The target is phosphoglycerate mutase (2,3-diphosphoglycerate-dependent) from Eubacteriales.

Target sequence: MAMDIYLIRHGETDWNKMKRLQGVTDIPLNACGIELAEKTAEGLKDVPFDRIYTSPLIRAKKTAEIIRGDRPVELVVTDGLKEISFGEYEGLCHEPEHYTIPKPGFRKFFEDPEHFETPPGGESLAHLIKRTSSFVKSVINDPENDGKTFLMASHGAAIRGIMSGLLNLPIAQFWSGTVHKNCGVTCLHVENGQVTITFENRIYY

Starting minibinder sequence: MSELIEEMRELLEEIERLYREGLPKNYREINQKMRELYRLAEEADASEEILDLIFSLRYRLNYGEDISDELERLFRALQ

This is the structural model for those sequences.
């Protein structure tokens, strides 16, 4: 069984520009984010998507809608592609010079994900990995999907969760790559149950 | 100077070399070495200043920002 999966991180929002944790807070694309999504749609115009999946969060859904454009392709909303919830840390600045997140807070999210403490009201990395990768595995394991190409619009940590679960990475290696750029695209090839990375974090702008 | 501090300096030199050779090809190796650097810093009971510099270095690397100033500051802090 073979398929291609294009993972895209949503376009820019004002909270990306302000370095604020967004998680499940439903911030829309800003003008730059729409522009980047439009350039990305042009770059992907020749990719024959059979279905598009998206996070329910408007920044991802709008990105997916822009890439779909006039294509006669179903757009399916799923919580499986939703971003990690940062709980009480949402809206707080994570830039080092303007860092407002309470200790022991956020440092370990990047430095020591194995010991990152779930923010109050938030989602653990383990739960994120299970939720996101279980969704993508359900698409991979459906025999109706053999030979198809999919787009999946999601978020920075959620894409890492998908890759971590599909590639069986230990949680200590959650950040083995970089944070996806806004509208960054990773292409996965799945063949006979094996997942390989065709390219990672490609931009079209 | 402790053996852990010297090991941290050697690791930071390797991170700098990999960064100067170019990205994105070295991201995975740099990230692995950054995790090791953090663990050495915890084992050495490093100051909050050093831990904050390691965080800032990782943060800038993750967002594709220039890390030269963080490298210089961290080398100085590890003397």
């Amino acid at each position: 069984m073979a398929m291609d999966i294009y993972l895209i991180r949503h376009g820019e929002t004002d909270w990306n520009k302000m370095k604020r944790l967004q998680g499940v807070t439903d911030i829309p694309l800003n003008a730059c984010g729409i522009e980047l999504a439009e350039k990305t749609a042009e770059g992907l115009k020749d990719v024959p998507f059979d279905r598009i999946y998206t996070s329910p969060l408007i920044r991802a859904k709008k990105t997916a809608e822009i890439i779909r454009g006039d294509r006669p392709v179903e757009l399916v909303v799923t919580d499986g592609l939703k971003e990690i919830s940062f709980g009480e840390y949402e809206g707080l600045c994570h830039e080092p010079e303007h860092y407002t997140i309470p200790k022991p807070g956020f440092r370990k999210f990047f430095e020591d994900p194995e010991h990152f403490e779930t923010p109050p009201g938030g989602e653990s990395l383990a739960h994120l990995i299970k939720r996101t990768s279980s969704f993508v595995k359900s698409v991979i394991n459906d025999p109706e999907n053999d030979g198809k190409t999919f787009l999946m619009a999601s978020h920075g940590a959620a894409i890492r969760g998908i890759m971590s679960g599909l590639l069986n990475l230990p949680i200590a290696q959650f950040w083995s790559g970089t944070v996806h750029k806004n509208c960054g695209v990773t292409c996965l090839h799945v063949e006979n149950g094996q997942v390989t990375i065709t390219f990672e974090n490609r931009i079209y702008y | 100077m402790s053996e852990l501090i010297e090991e941290m300096r050697e690791l930071l030199e390797e991170i700098e070399r990999l960064y100067r050779e170019g990205l994105p090809k070295n991201y995975r190796e740099i990230n692995q070495k950054m995790r090791e650097l953090y663990r050495l810093a915890e084992e050495a009971d490093a100051s909050e200043e050093i831990l904050d510099l390691i965080f800032s270095l990782r943060y800038r690397l993750n967002y594709g920002e220039d890390i030269s100033d963080e490298l210089e500051r961290l080398f100085r802090a590890l003397q």

All structures and binding outcomes here are computed predictions, with no experimental measurements behind them.

The first step is Asn31Leu. In the starting design, which serves as the initial template, Asn31 of binder helix 2 hydrogen-bonds to the backbone of target Trp175. The variant's predicted affinity comes out about even with the template's, and Asn31 is kept. Leucine cannot form that bond and only grazes target Trp175 and Gly177. New contacts elsewhere, including a hydrogen bond from binder Arg35 to the Trp175 backbone, may compensate.

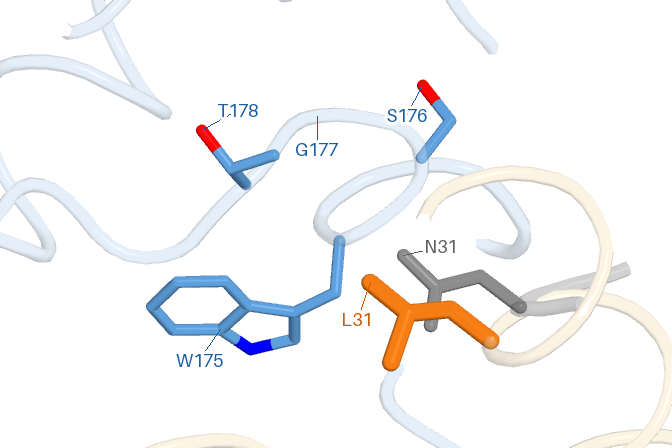
Asn31Leu beside target Trp175, Ser176, Gly177 and Thr178, with the old side chain in gray, the new one in orange and target residues in blue. The close-ups each come from a single predicted structure, whose polar contacts are dashed; the discussion ignores those that don't recur across predictions.

Tyr27Phe removes the hydroxyl from a helix 2 residue that rests against target Thr178. Following this mutation, the target is predicted to be bound far better, and the variant becomes the template. Phe27 lies along target Ser176, Gly177 and Thr178, suggesting that a ring with no hydroxyl to accommodate settles more closely onto this loop. Elsewhere, binder Asn62 gains a backbone-to-backbone hydrogen bond with target Val179, while binder Glu48 and Arg58 lose their salt bridges to target Arg107 and Glu111, respectively.

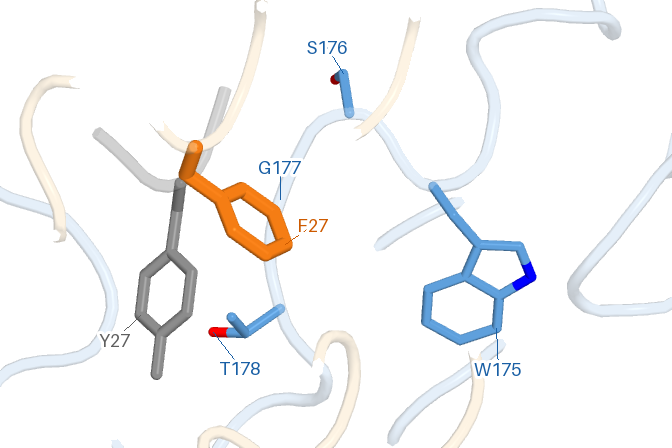
Tyr27Phe with target Trp175, Ser176, Gly177 and Thr178.

Asn62Tyr alters a helix 3 residue that touches target Phe110 as well as bonding to the Val179 backbone. With this mutation, the template is expected to remain much the better binder, so it is retained. The variant cannot be placed reliably on the target. A large ring may be hard to fit where the two backbones come so close.

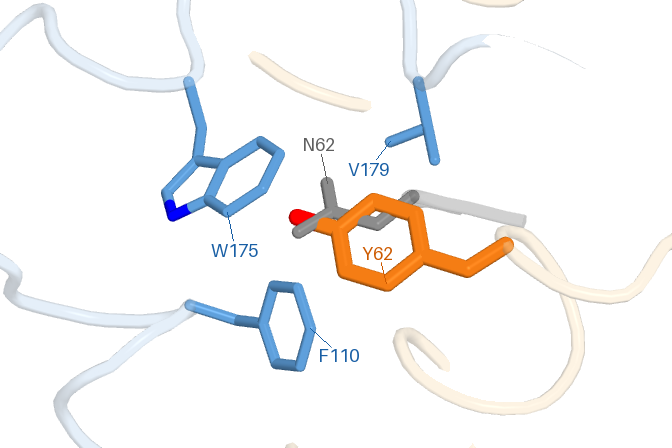
Asn62Tyr with target Phe110, Trp175 and Val179.

Arg58Trp replaces a helix 3 side chain that lies against target Phe110 and Glu111 and hydrogen-bonds to the Phe110 backbone. This variant is predicted to bind far worse and is dropped. No dependable binding arrangement emerges. The rigid indole probably cannot follow the path of the long, flexible arginine, and it also removes a positive charge beside target Glu111.

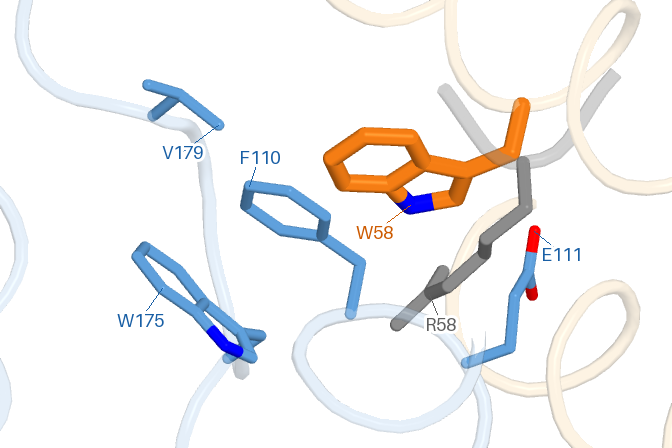
Arg58Trp with target Phe110, Glu111, Trp175 and Val179.

Asp52Asn neutralizes a helix 3 residue that forms a salt bridge with target Arg107. Once it is in the sequence, predicted affinity is higher, and the template is updated. Asn52 still engages Arg107, now through a hydrogen bond, and a neutral amide may cost less to withdraw from water than a carboxylate. Binder Glu42 also loses an unfavorable proximity to target Asp112, though binder Arg28 gives up its hydrogen bonding to target Ser176.

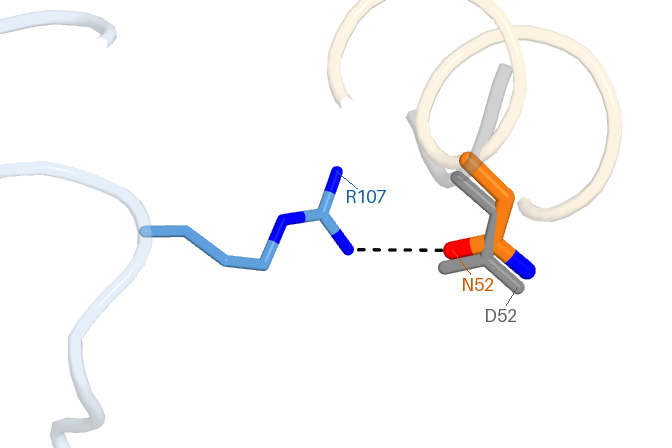
Asp52Asn with target Arg107.

Asn62Tyr is then tried on the new template, where Asn62 still contacts target Phe110 and the Val179 backbone. Set against that template, the variant's computed affinity comes out far behind, and Asn62 stays. Again the complex has no trustworthy geometry, so the change at binder position 52 does not appear to relieve the suspected crowding.

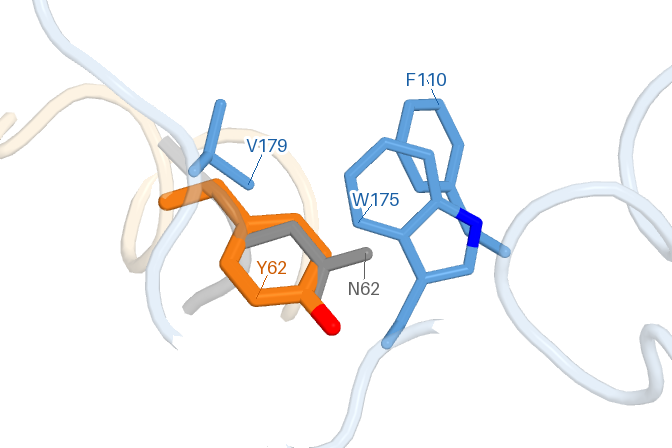
Asn62Tyr with target Phe110, Trp175 and Val179.

Ser56Ile enlarges a helix 3 residue that sits against target Pro96. Following this mutation, the target is expected to be bound far worse, and serine is kept. Ile56 also touches Pro96, so the contacts do not explain the loss. One possibility is that the branched side chain holds the helix away from the target loop.

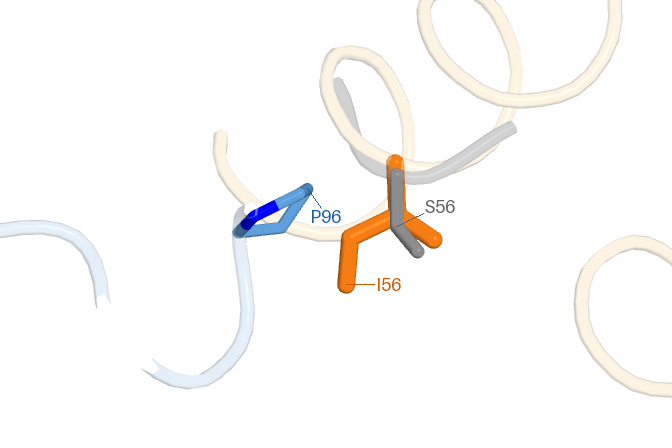
Ser56Ile with target Pro96.

Tyr38Asn/Leu61Ile/Tyr63Phe spans binder helices 2 and 3. Tyr38 leans on target Glu111 and Asp112, Leu61 brushes Thr178, and Tyr63 covers Phe110 and Val179. With these mutations, the template is predicted to be the better binder by a wide margin and is left unchanged. Ile61 and Phe63 keep their predecessors' contacts, but Asn38 scarcely reaches Glu111, and the backbone of binder Phe55 loses its hydrogen bond to that residue. Losing the ring at position 38 is a plausible cause, although no mutation is tested alone.

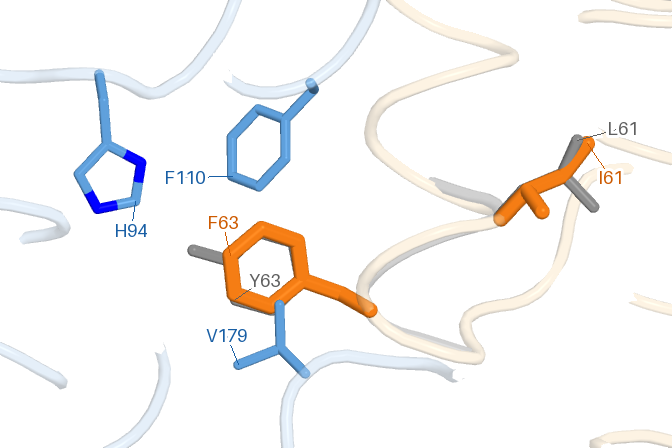
Tyr63Phe and Leu61Ile with target His94, Phe110 and Val179.

Leu51Phe changes a helix 3 residue in only marginal contact with target Arg107 and Glu111. The variant binds worse in the prediction and is set aside. Phe51 hydrogen-bonds to Arg107 through its backbone, which does not account for the decline. Its ring gains no packing and may be poorly suited to these charged surroundings.

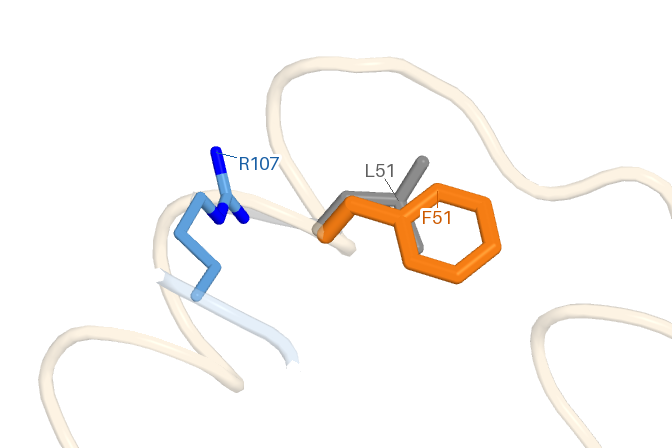
Leu51Phe with target Arg107.

Phe55Met acts on a helix 3 residue nestled among target Pro96, Tyr99, Arg107 and Glu111, with its backbone bonded to Glu111. Once methionine is in place, modelled affinity is far lower, and Phe55 is retained. The binder's position on the target becomes uncertain. Methionine is hydrophobic too, so the site seems to need the breadth and rigidity of a ring.

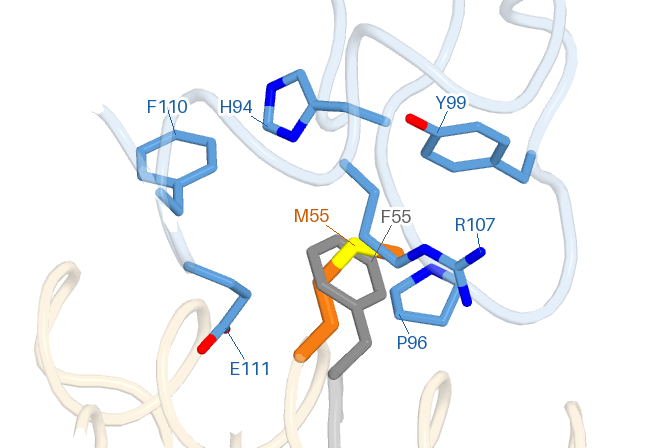
Phe55Met with target His94, Pro96, Tyr99, Arg107, Phe110 and Glu111.

Arg28Asn/Phe55Tyr/Asn62Thr follows. Binder Arg28, in helix 2, only skims target Ser176, Phe55 occupies the site just described, and Asn62 meets target Phe110 and Val179. The variant's predicted affinity comes out ahead, and all three mutations enter the template. Tyr55 preserves the ring's contacts and adds a hydrogen bond to the backbone of target His94. Thr62 keeps the asparagine's contacts and also reaches target Trp175, while Asn28 remains peripheral. Either addition could help, but the credit cannot be assigned.

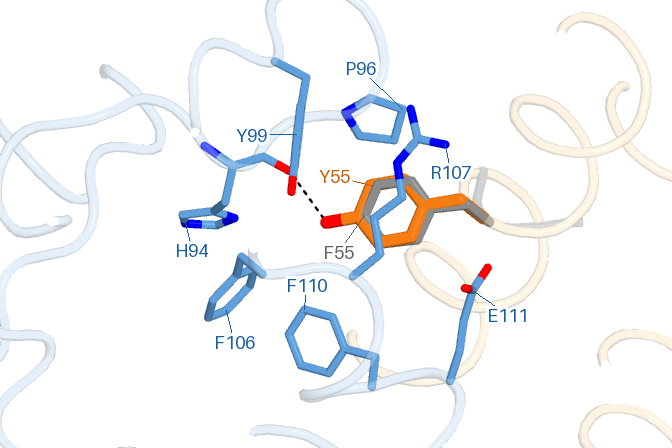
Phe55Tyr with target His94, Pro96, Tyr99, Phe106, Arg107, Phe110 and Glu111.

Tyr55Glu puts an acid in place of the ring that bonds to target His94 and lies among Pro96, Tyr99, Arg107 and Glu111. Following this mutation, the target is predicted to be bound far worse, and Tyr55 stays. No convincing complex is obtained. Although target Arg107 offers an opposite charge, glutamate lacks the aromatic surface and may be repelled by target Glu111.

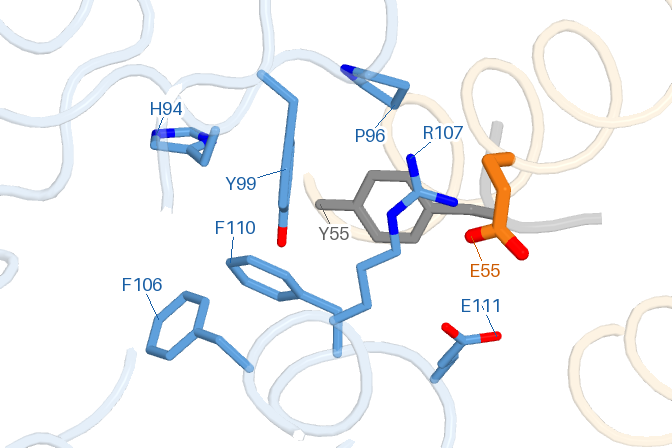
Tyr55Glu with target His94, Pro96, Tyr99, Phe106, Arg107, Phe110 and Glu111.

Ile54Val shortens a helix 3 residue that just grazes target Glu111. With this mutation, the template is roughly matched in predicted binding, and it keeps Ile54. Valine makes the same faint contact, suggesting that the deleted methyl group contributes little at the interface.

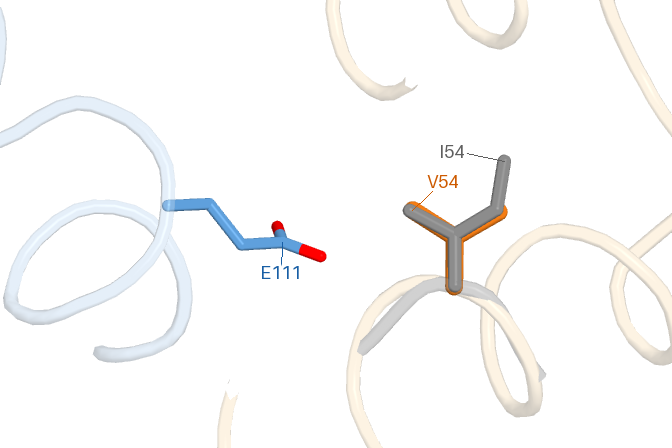
Ile54Val with target Glu111.

Tyr55Met removes both the hydroxyl that bonds to target His94 and the ring that contacts Pro96, Tyr99, Arg107 and Glu111. This variant is computed to bind far worse and is not carried forward. As with the earlier methionine, its placement is unresolved, which strengthens the inference that position 55 needs an aromatic side chain.

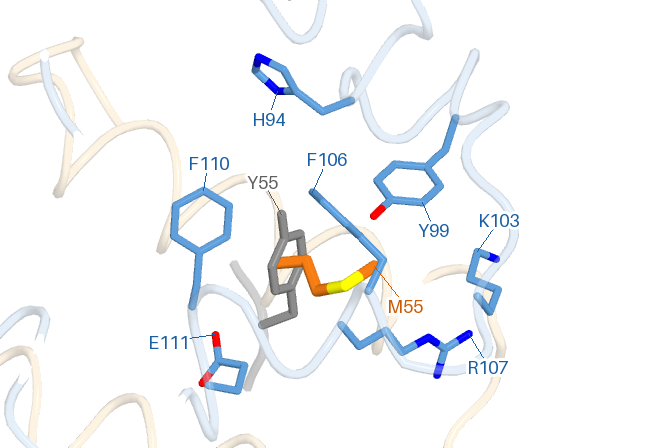
Tyr55Met with target His94, Tyr99, Lys103, Phe106, Arg107, Phe110 and Glu111.

Asn28Arg/Thr62Tyr changes binder Asn28, which lightly touches target Ser176, and Thr62, which contacts Phe110 and Trp175 and bonds to the Val179 backbone. Once both are in the sequence, expected affinity is far lower, and the template stands. Arg28 makes no persistent contact and Tyr62 keeps those of threonine, so the contacts leave the drop unexplained. The earlier Asn62Tyr results make tyrosine the likelier cause, though it is not isolated here.

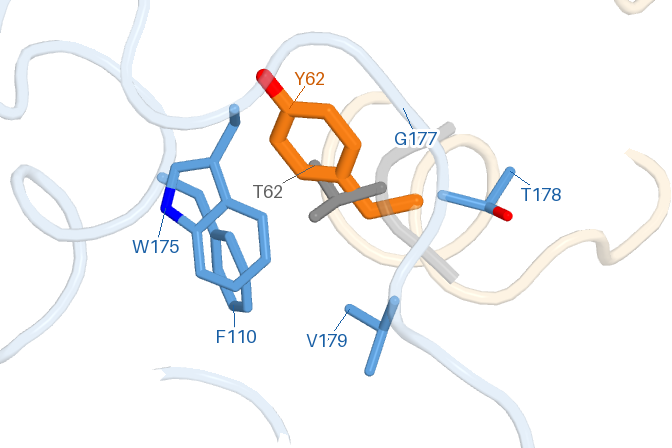
Thr62Tyr with target Phe110, Trp175, Gly177, Thr178 and Val179.

Leu51Glu/Ile54Tyr alters two helix 3 residues at the rim of the interface, where Leu51 brushes target Arg107 and Glu111, and Ile54 brushes Glu111. Set against the template, the variant's predicted affinity comes out ahead, and both mutations are adopted. Tyr54 lies against Glu111, and the Glu51 backbone hydrogen-bonds to Arg107. Binder Tyr55 gains contact with target Phe110 but loses its backbone bond to Glu111. Because Phe51 makes the same backbone bond without benefit, the added ring packing or a more polar position 51 seems a likelier explanation, though the two cannot be separated.

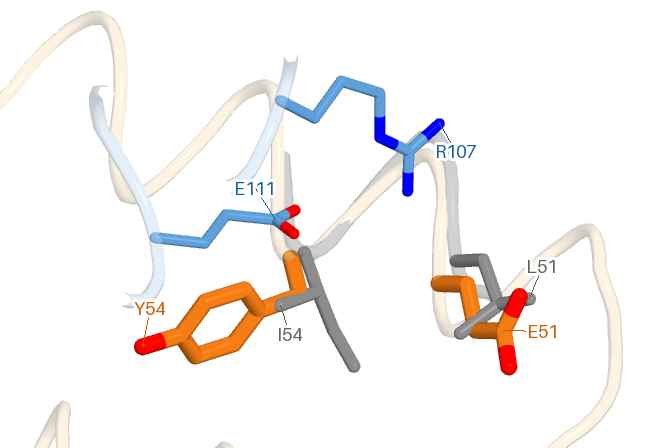
Leu51Glu/Ile54Tyr with target Arg107 and Glu111.

This variant is the best design overall. It carries Tyr27Phe/Arg28Asn/Leu51Glu/Asp52Asn/Ile54Tyr/Phe55Tyr/Asn62Thr, has a confidently modelled interface and is predicted to bind far better than the starting design.

Final sequence: MSELIEEMRELLEEIERLYREGLPKNFNEINQKMRELYRLAEEADASEEIENLYYSLRYRLTYGEDISDELERLFRALQ

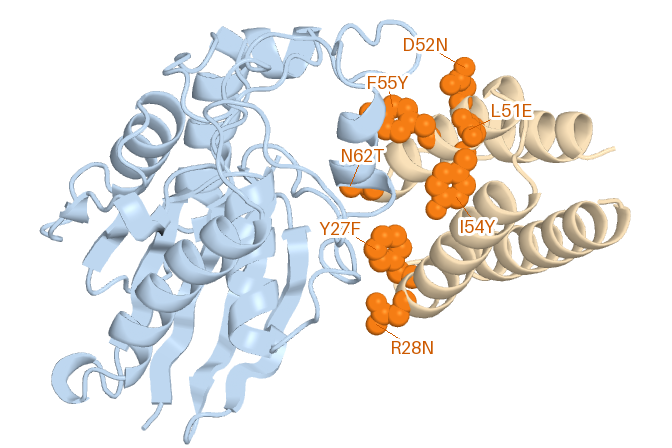
The final complex, with the target in pale blue, the binder in pale orange and side chains that differ from the start as orange spheres.

For this target, the predictions favor an interface built mainly on binder helix 3. Position 55 calls for an aromatic ring among target Pro96, Tyr99, Arg107, Phe110 and Glu111, with tyrosine also reaching the His94 backbone. Nearby, they favor neutral Asn52 facing target Arg107, small Ser56 against Pro96, flexible Arg58 along Phe110 and Glu111, and compact threonine or asparagine at position 62 beside the Val179 backbone. Glu51 and Tyr54 are favored as a pair. Binder Tyr59 and Tyr63 add aromatic contact around target His94 and Phe110, although their individual contributions are untested.

On helix 2, the predictions strongly prefer phenylalanine to tyrosine at position 27, against the target's Ser176 to Thr178 loop. Tyr38 is probably worth keeping, while position 31 accepts asparagine or leucine. The binder substitutions to avoid, on these predictions, are methionine or glutamate at 55, isoleucine at 56, tryptophan at 58, tyrosine at 62 and, less severely, phenylalanine at 51.